# Shaping an antibody against a LysR family regulator

Our target is a LysR family transcriptional regulator from Burkholderia, possibly just one domain of it.

Target sequence: MNLLEAMRVFVAVVEHGGLSGAASELKLDEAQVSDRIDCLERYLGCRLLQCRVHDVACTDAGVAFHVCCRRTLSAVEQAIDSAGAQAPDAHDTAHCTDFPPPGAARASSQRLSP

Starting antibody Fv: VH: QVQLQESGPGLVKPSETLSLTCTVSGFVSRWDHFHWVRQAPGKGLEWLGVINTDGETDYNTPFTSRLTISVDTSKNQFSLKLSSVTAADTAVYYCARSDDHPLDHWGQGTLVTVSS VL: EIVLTQSPDFQSVTPKEKVTITCRASQSVRKNLHWYQQKPDQSPKLLIKHASTLQSGIPSRFSGSGSGTDFTLTINSLEAEDAATYYCQQSYSYPWTFGQGTKLEIK

Backbone model:
């Protein structure tokens, strides 16, 4: 299982409030989305989401894990951006030592490819 | 591949309880929702209600006092009971599945006639 | 409850022609609108999900469009086997509701 992918899927489900919005954003089938959530929960040993007849809701663990996922994914994006922005012979100060501020861009890592 | 099959009596007397079972093959997911939909002869489709694998339900407003949907996951079955039936409840009854918003799998339907 | 009104109720159509069926919702259902085909003595079959996504195994002559309150099912180059009743259905809120249906017949 790709844990980083599973975290992205989980965040998308939480933030869309369901499987269909997450599937559309990630260009996956809903079955692929639900399978990745099931795998993530098996790996963690706890239930993160509850599938109610009206909606998909976080458990208490899901709320906490969402916060952690947001921070982790933001840090990964920031690390990718920093690597792409590095000057060839720069005597750089460290660009980041911690997680980025809230509201970091949702952009993909494609900024590295001109 | 998911398959659904309705079963139950085809004839029910007025004022009695209509009782149907939907047997699901291949069903395992906690993300699946199961629905009952009916169609009176020559008429359109009418959504009756939904159940998830935890037994949580929601019913169409006119049926809230008469309709019970239940699930038995150990038998891969969900059921419908509609009490106090009248001739207006004569219809083909379908069970259907969703794991998304659309009803992507339907049973063949079973005709239930309410007659003396 | 969200009411879905289809137009027309009935249409007799020559093979190979283009057919357009509309569905109007009494309030916005965003893209949570689906289309079903029902042939005589058969159960409904899903054609289009989420307004415009073609279900796997459905011929490409079927297409859907719209969002909010106004939706369209289009059949390009009608085939004889497309004689059926077509229903729209919203899944935006419970209770889920269907349109009254549009019956297509072949001339």
């Amino acid at each position: 299982m790709n844990l980083l992918e599973a975290m992205r899927v989980f965040v998308a489900v939480v933030e869309h409030g369901g499987l269909s919005g997450a599937a559309s954003e990630l260009k996956l089938d809903e079955a692929q989305v639900s399978d990745r959530i099931d795998c993530l929960e098996r790996y963690l040993g706890c239930r993160l989401l509850q599938c109610r007849v009206h909606d998909v809701a976080c458990t208490d663990a899901g709320v906490a894990f969402h916060v952690c996922c947001r921070r982790t994914l933001s840090a990964v994006e920031q690390a990718i951006d920093s690597a792409g922005a590095q000057a060839p012979d720069a005597h750089d100060t460290a660009h980041c030592t911690d997680f980025p501020p809230p509201g970091a861009a949702r952009a993909s890592s494609q900024r590295l490819s001109p | 591949q998911v398959q659904l099959q309705e079963s139950g009596p085809g004839l029910v007397k007025p004022s009695e309880t209509l009782s149907l079972t939907c047997t699901v093959s291949g069903f395992v997911s906690r993300w699946d929702h199961f629905h009952w939909v009916r169609q009176a002869p020559g008429k359109g489709l009418e959504w009756l209600g939904v159940i998830n694998t935890d037994g949580e339900t929601d019913y169409n407003t006119p049926f809230t006092s008469r309709l019970t949907i239940s699930v038995d996951t150990s038998k891969n079955q969900f059921s419908l009971k509609l009490s106090s039936v009248t001739a207006a409840d004569t219809a083909v009854y379908y069970c259907a599945r969703s794991d998304d918003h659309p009803l992507d799998h339907w049973g063949q339907g079973t005709l239930v006639t309410v007659s003396s | 409850e969200i009411v879905l009104t289809q137009s027309p109720d009935f249409q007799s159509v020559t093979p190979k022609e283009k057919v357009t069926i509309t569905c109007r919702a009494s309030q916005s259902v965003r893209k949570n609108l689906h289309w079903y085909q029902q042939k005589p003595d058969q159960s409904p079959k899903l054609l289009i999900k989420h307004a415009s996504t073609l279900q796997s195994g459905i011929p490409s002559r079927f297409s859907g469009s719209g969002s909010g309150t106004d939706f369209t099912l289009t059949i390009n180059s009608l085939e004889a086997e497309d004689a059926a009743t077509y229903y729209c259905q919203q899944s935006y809120s419970y209770p889920w509701t269907f349109g009254q249906g549009t019956k297509l017949e072949i001339k």

The site spans helices (Leu19, Ser20, Glu30, Ala31, Ser34, Ile37, Asp38, Glu41), strands (Leu49, Gln50, Cys51, Val56) and loops (Arg47, Arg52, Val53, His54). Binder residues are marked heavy or light, and all others are the target's. Numbering runs sequentially along each chain. Every structure and binding effect here is computed rather than measured.

## 1. Heavy 100

Heavy Asp100 rests against the like-charged Glu30. What happens to affinity with glycine in its place?

Predicted affinity holds steady, and we keep the starting design. Glycine makes no lasting contact, so lost packing may offset relief from repulsion.

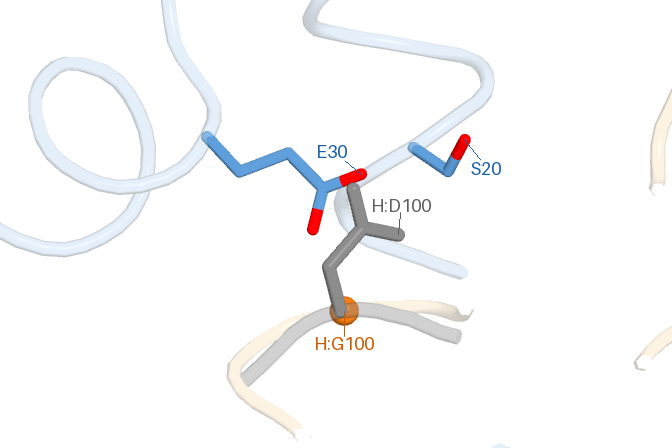
Glycine in place of heavy Asp100, near Ser20 and Glu30, with old side chains gray, new ones orange and target residues blue. Throughout, dashed lines are the polar contacts of just the one model drawn; the description keeps to bonds found in a majority of the models.

## 2. Heavy 99 and 102

Heavy Asp99 lies near Glu30, while heavy Pro102 has no steady partner. True or false: leucine and glutamate in their respective places would favor binding?

True, by prediction, and this becomes the working design. Heavy Leu99 nestles against Leu19, Glu30 and Ala31, and heavy Asp100 now meets Ser20. Trading repulsion for packing plausibly helps, although heavy Glu102 brings another acid near Glu30, and neither mutation is tested alone.

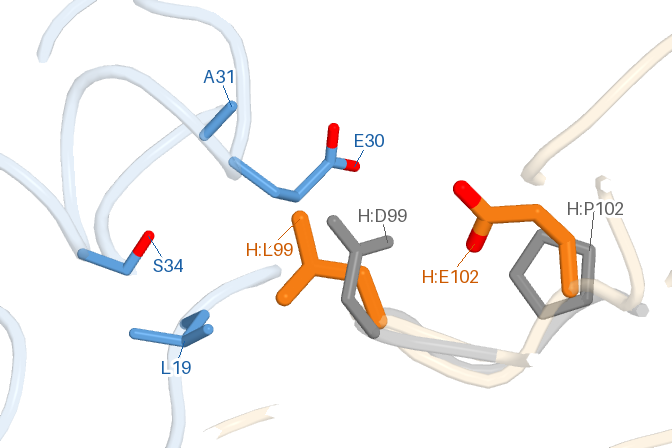
Leucine and glutamate in place of heavy Asp99 and Pro102, near Leu19, Glu30 and Ala31.

## 3. Heavy 33 and 57

Heavy His33 touches Cys51 and Val53 and hydrogen-bonds to Arg52's backbone; heavy Thr57 grazes Val53. Is a variant with serine and alanine in their places worse at binding?

Yes, it is predicted to be worse. Neither newcomer holds a contact, and serine is probably too short to fill histidine's space.

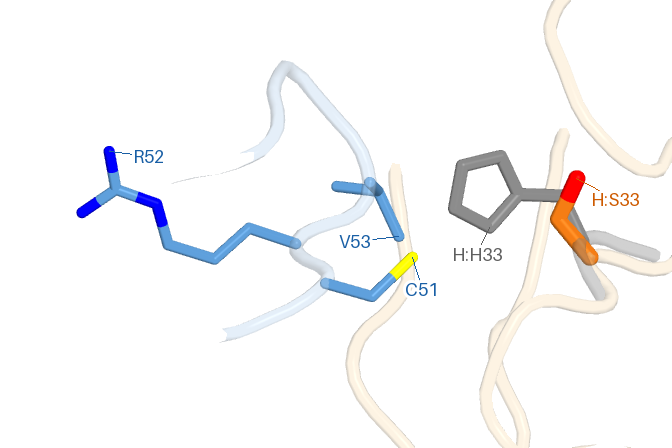
Serine in place of heavy His33, near Cys51, Arg52 and Val53.

## 4. Heavy 30, 31, 56 and 99

Heavy Arg30 forms salt bridges with Asp38 and Glu41. Heavy Trp31 covers Leu19, Ser34, Ile37, Leu49, Cys51 and Val56, a largely nonpolar patch. Heavy Glu56 bonds to Val53's backbone, and heavy Leu99 touches the helices. What is the net effect of tyrosine, methionine, glutamine and arginine in their places?

A large loss in predicted binding. Tyrosine hydrogen-bonds to Glu41 but forms no salt bridges, methionine reaches only Ser34 and Cys51, glutamine drops the backbone bond, and arginine meets only Ser34. New contacts, including a salt bridge from heavy Asp54 to target Arg47, apparently cannot compensate.

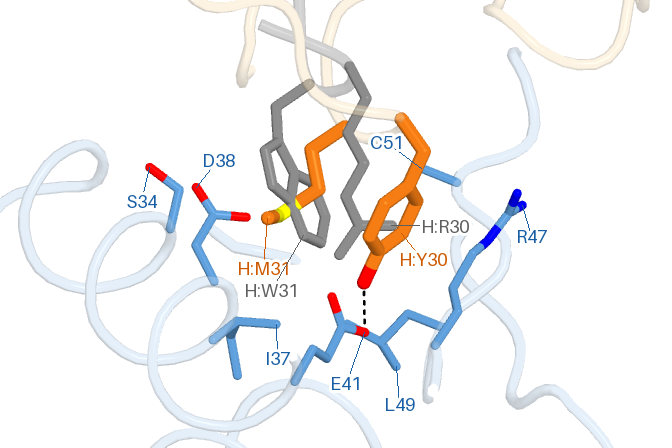
Tyrosine and methionine in place of heavy Arg30 and Trp31, near Ser34, Asp38 and Glu41.

## 5. Heavy 52

Heavy Asn52 hydrogen-bonds to Cys51's backbone and touches Val53. What happens to affinity with isoleucine in its place?

Predicted affinity rises, and we carry the mutation forward. Isoleucine lies against Arg52 and Val53, where nonpolar packing may repay the lost bond. Elsewhere, heavy Asp100 gains a bond to Leu19's backbone, while heavy Leu99 loses touch with Leu19.

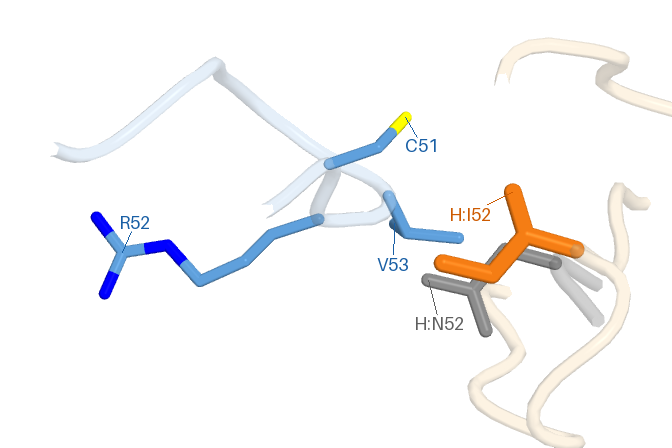
Isoleucine in place of heavy Asn52, near Cys51, Arg52 and Val53.

## 6. Heavy 31, 99 and 102, light 50

Heavy Trp31 covers its patch and bonds to Asp38, heavy Leu99 touches Glu30 and Ala31, heavy Glu102 sits near Glu30, and light His50 brushes Ser20 and Glu30. True or false: tyrosine, arginine, asparagine and arginine in their places would favor binding?

False; modelled binding is far weaker. Heavy Arg99 pairs with Glu30 and heavy Glu56 with Arg52, but heavy Asn102 and light Arg50 find no steady partner. Tyrosine misses Ile37 and Asp38, which may contribute.

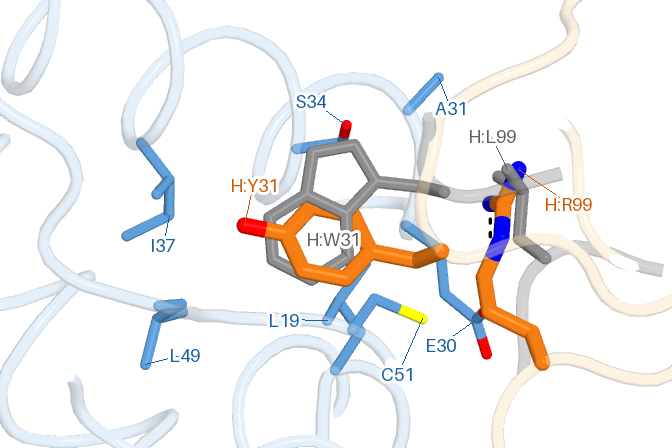
Tyrosine and arginine in place of heavy Trp31 and Leu99, near Leu19, Glu30 and Ile37.

## 7. Heavy 30, 58, 100 and 101

Heavy Arg30 bridges Asp38 and Glu41, heavy Asp58 bonds to His54, and heavy Asp100 and His101 both bond to Ser20. Is a variant with leucine, isoleucine, asparagine and isoleucine in their places worse at binding?

Yes, far worse in prediction. No reliable bound arrangement emerges, so contacts cannot tell us why.

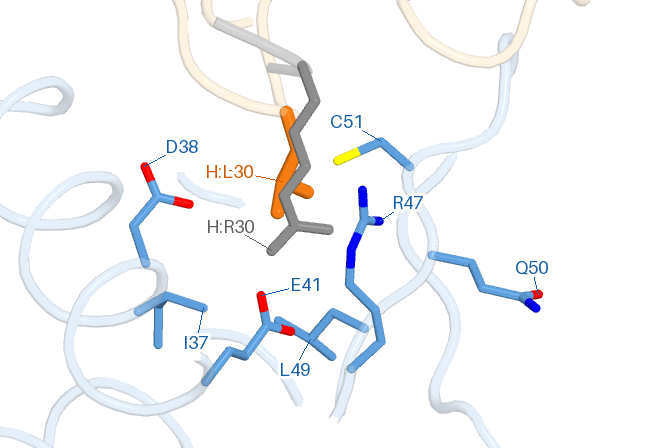
Leucine in place of heavy Arg30, near Asp38, Glu41 and Arg47.

## 8. Heavy 30

Besides its salt bridges, heavy Arg30 bonds to Leu49's backbone and leans on the like-charged Arg47. What is the net effect of leucine in its place, with nothing else changed?

A large predicted loss in binding. Only the packing against Arg47 survives. This mutation stands alone, so we can infer that arginine matters, probably for the charge and reach it offers the two acids.

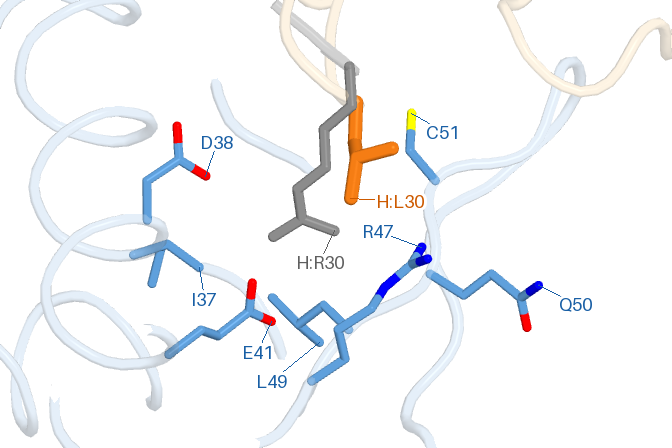
Leucine in place of heavy Arg30, near Asp38, Glu41, Arg47 and Leu49.

## 9. Heavy 30 and 56

Heavy Arg30 holds those acids, and heavy Glu56 lies along Arg52 and Val53. What happens to affinity with histidine and leucine in their places?

Computed affinity falls steeply, and the binder's placement is uncertain. Histidine, shorter and mostly neutral, is probably a poor substitute for arginine, though leucine may also contribute.

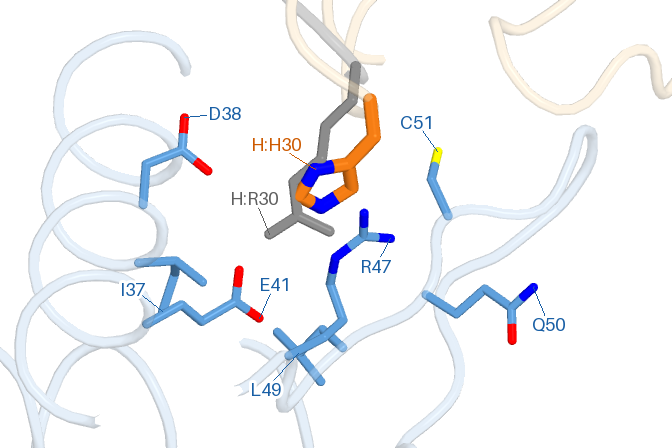
Histidine in place of heavy Arg30, near Asp38 and Glu41.

## 10. Heavy 30, 52 and 57, light 94

Heavy Arg30 pairs with the acids, heavy Ile52 touches Arg52 and Val53, heavy Thr57 grazes Val53, and light Tyr94 engages Val53 and His54. True or false: tyrosine, leucine, proline and aspartate in their places would favor binding?

False; they are predicted to disfavor it strongly. Losing arginine is a likely factor, but we have no dependable structure to inspect.

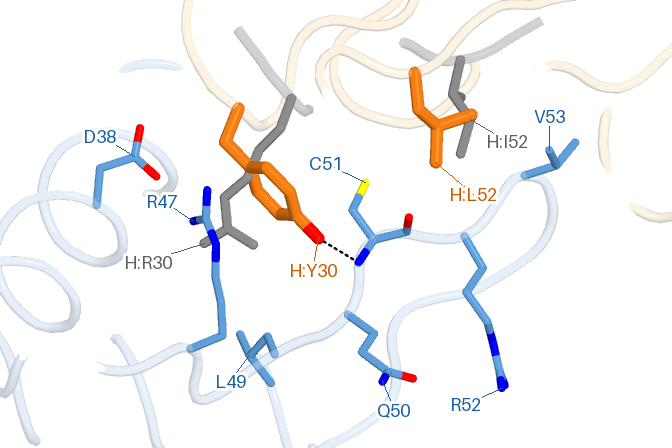
Tyrosine and leucine in place of heavy Arg30 and Ile52, near Asp38, Arg52 and Val53.

## 11. Heavy 28, 52, 100 and 101

Heavy Val28 has no steady contact, heavy Ile52 touches Arg52 and Val53, heavy Asp100 bonds to Leu19 and Ser20 near Glu30, and heavy His101 bonds to Ser20. Is a variant with isoleucine, asparagine, glycine and aspartate in their places worse at binding?

No, it is predicted to be better, and all four mutations enter the working design. Heavy Asn52 recovers its bond to Cys51, heavy Asp101 bonds to Ser20 despite nearby Glu30, and heavy Ile28 remains unengaged. Heavy Gly100 only skims the target, but light His50 now bonds to Ser20 and heavy Leu99 regains Leu19. Perhaps the loop settles better, though glycine alone made no difference earlier and no single mutation earns the credit.

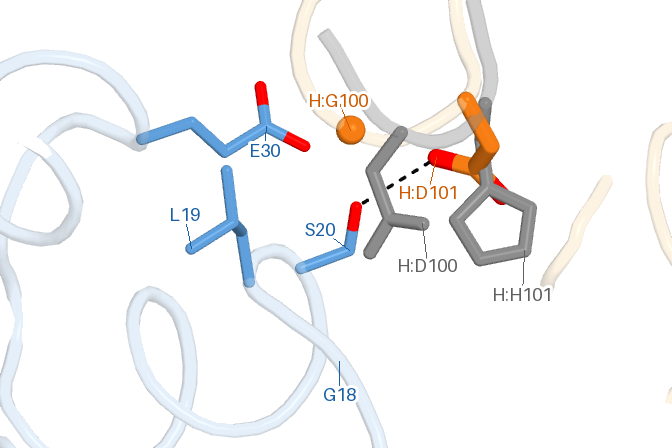
Glycine and aspartate in place of heavy Asp100 and His101, near Leu19, Ser20 and Glu30.

## 12. Heavy 30 and 58

Heavy Arg30 bridges the acids, and heavy Asp58 hydrogen-bonds to His54. What is the net effect of valine and leucine in their places?

A large loss in modelled binding. Valine scarcely reaches Asp38 and Cys51, and leucine touches His54 without bonding. Nonpolar contact seems unable to replace these polar interactions.

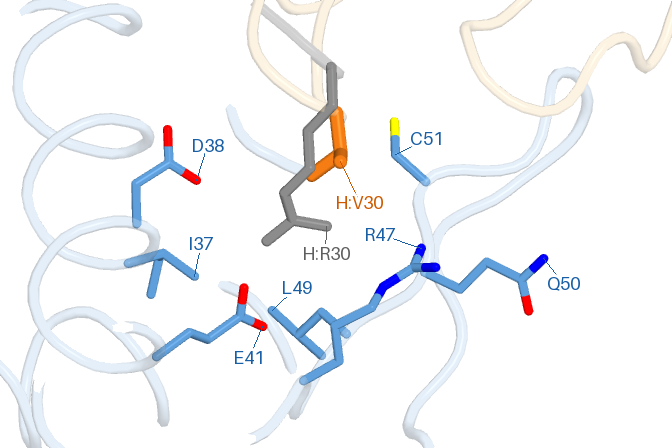
Valine in place of heavy Arg30, near Asp38, Glu41 and Cys51.

## 13. Heavy 100 and 101

Heavy Gly100 skims Leu19, Ser20 and Glu30, while heavy Asp101 bonds to Ser20. What happens to affinity with asparagine and serine in their places?

Predicted affinity drops sharply. Asparagine meets Leu19 and serine bonds to Glu30 instead of Ser20, against which light His50 no longer packs. A looser hold on Ser20 may matter, but the contacts hardly explain so large a fall.

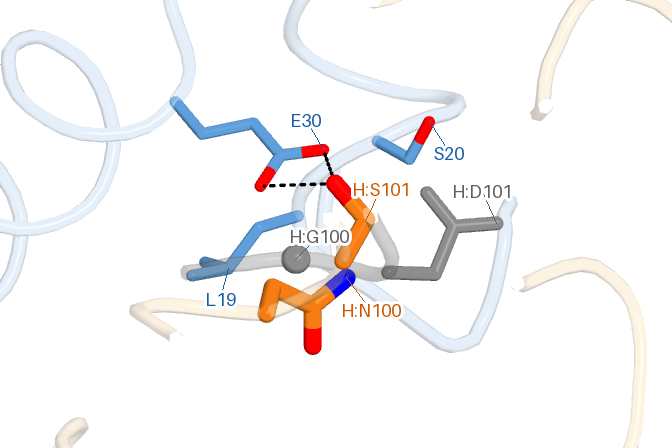
Asparagine and serine in place of heavy Gly100 and Asp101, near Leu19, Ser20 and Glu30.

## 14. Heavy 31, 58 and 102, light 94

Heavy Trp31 covers its patch, heavy Asp58 bonds to His54, heavy Glu102 neighbors Glu30, and light Tyr94 bonds to Val53's backbone. True or false: asparagine, tyrosine, asparagine and methionine in their places would favor binding?

False; expected binding is much weaker. Heavy Asn31 bonds to Ser34 and Asp38 but covers less, and heavy Asn102 bonds to Glu30. Tyrosine and methionine merely touch His54, and heavy Arg30 loses its Asp38 bridge and Leu49 bond. The new hydrogen bonds apparently cannot cover these losses.

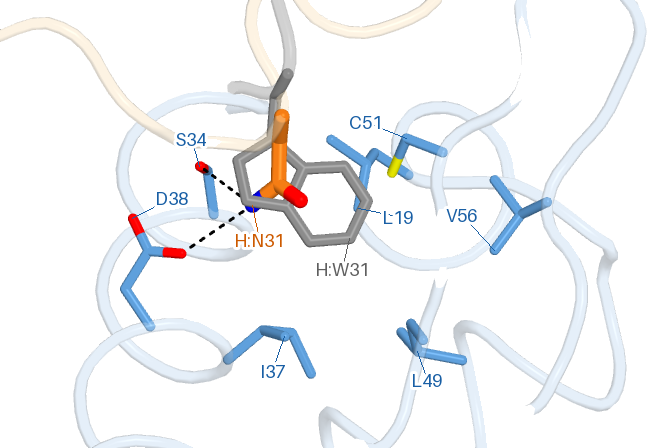
Asparagine in place of heavy Trp31, near Leu19, Ser34 and Asp38.

## 15. Heavy 31 and 50

Heavy Trp31 spans the patch, and heavy Val50 touches Val53. Is a variant with leucine in place of each worse at binding?

Yes, far worse as computed. Heavy Leu50 still meets Val53, but heavy Leu31 reaches only Leu19 and Val56. Heavy His33 shifts its contacts, heavy Arg30 loses its Asp38 bridge, and heavy Asn52 its Cys51 bond. Tryptophan's broad ring may help seat these neighbors.

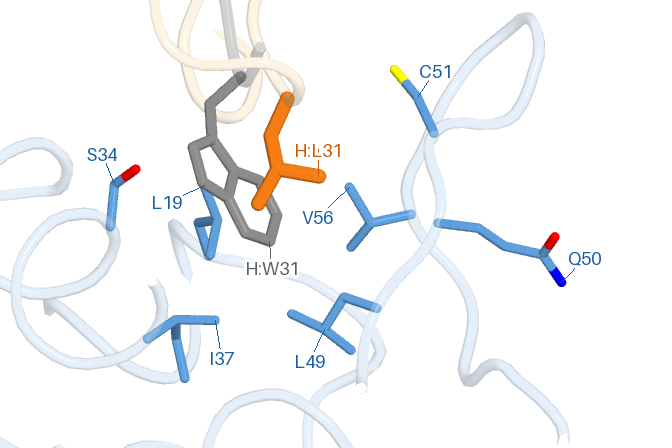
Leucine in place of heavy Trp31, near Leu19, Ile37 and Val56.

## 16. Heavy 31 and 33

Heavy Trp31 lies on the patch, and heavy His33 contacts Cys51 through Val53. What is the net effect of glutamine and aspartate in their places?

A large predicted loss in binding, with no trustworthy placement. Removing both rings plausibly strips away too much packing.

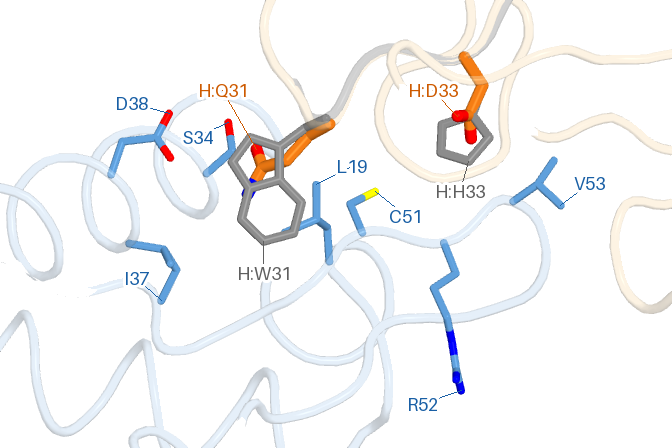
Glutamine and aspartate in place of heavy Trp31 and His33, laid onto the earlier design's pose near Ile37, Cys51 and Val53.

## 17. Heavy 30, 31, 99 and 102

Heavy Arg30 holds the acids, heavy Trp31 covers the patch, heavy Leu99 touches Leu19, Glu30 and Ala31, and heavy Glu102 neighbors Glu30. What happens to affinity with aspartate, leucine, arginine and asparagine in their places?

Predicted affinity falls greatly. The complex is too uncertain to read, though aspartate would likely be repelled by Asp38 and Glu41.

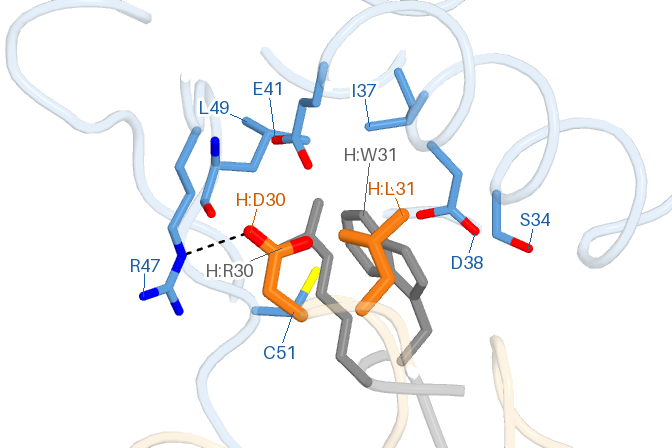
Aspartate and leucine in place of heavy Arg30 and Trp31, near Ile37, Asp38 and Glu41.

## What does this target want?

The best design is variant 11, with a confidently modelled interface and far better predicted binding than the start. It differs by heavy Ile28, Leu99, Gly100, Asp101 and Glu102.

Final sequence: VH: QVQLQESGPGLVKPSETLSLTCTVSGFISRWDHFHWVRQAPGKGLEWLGVINTDGETDYNTPFTSRLTISVDTSKNQFSLKLSSVTAADTAVYYCARSLGDELDHWGQGTLVTVSS VL: EIVLTQSPDFQSVTPKEKVTITCRASQSVRKNLHWYQQKPDQSPKLLIKHASTLQSGIPSRFSGSGSGTDFTLTINSLEAEDAATYYCQQSYSYPWTFGQGTKLEIK

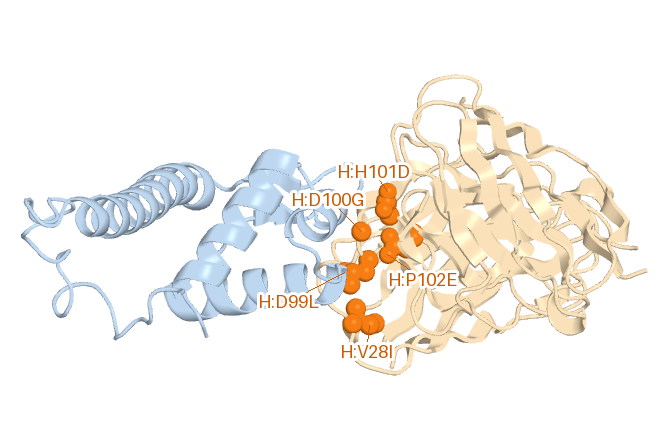
The final complex, with the target pale blue, the binder pale orange and side chains that differ from the start as orange spheres.

The predictions favor a long, positive arginine at heavy 30 for Asp38 and Glu41. They also favor a broad tryptophan at heavy 31 over the nonpolar patch, though it is never mutated alone. Along Cys51 to His54, they support side chains that both pack and hydrogen-bond: heavy His33, Glu56 and Asp58, and light Tyr94. Heavy 52 accepts asparagine or isoleucine, with isoleucine ahead in the only direct comparison.

Near Leu19 and Ser20, they favor the combination of nonpolar heavy Leu99, flexible heavy Gly100, and hydrogen bonds from heavy Asp101 and light His50. They argue against removing the charge at heavy 30, shrinking the rings at heavy 31 and 33, or assuming that every acid near target Glu30 must go.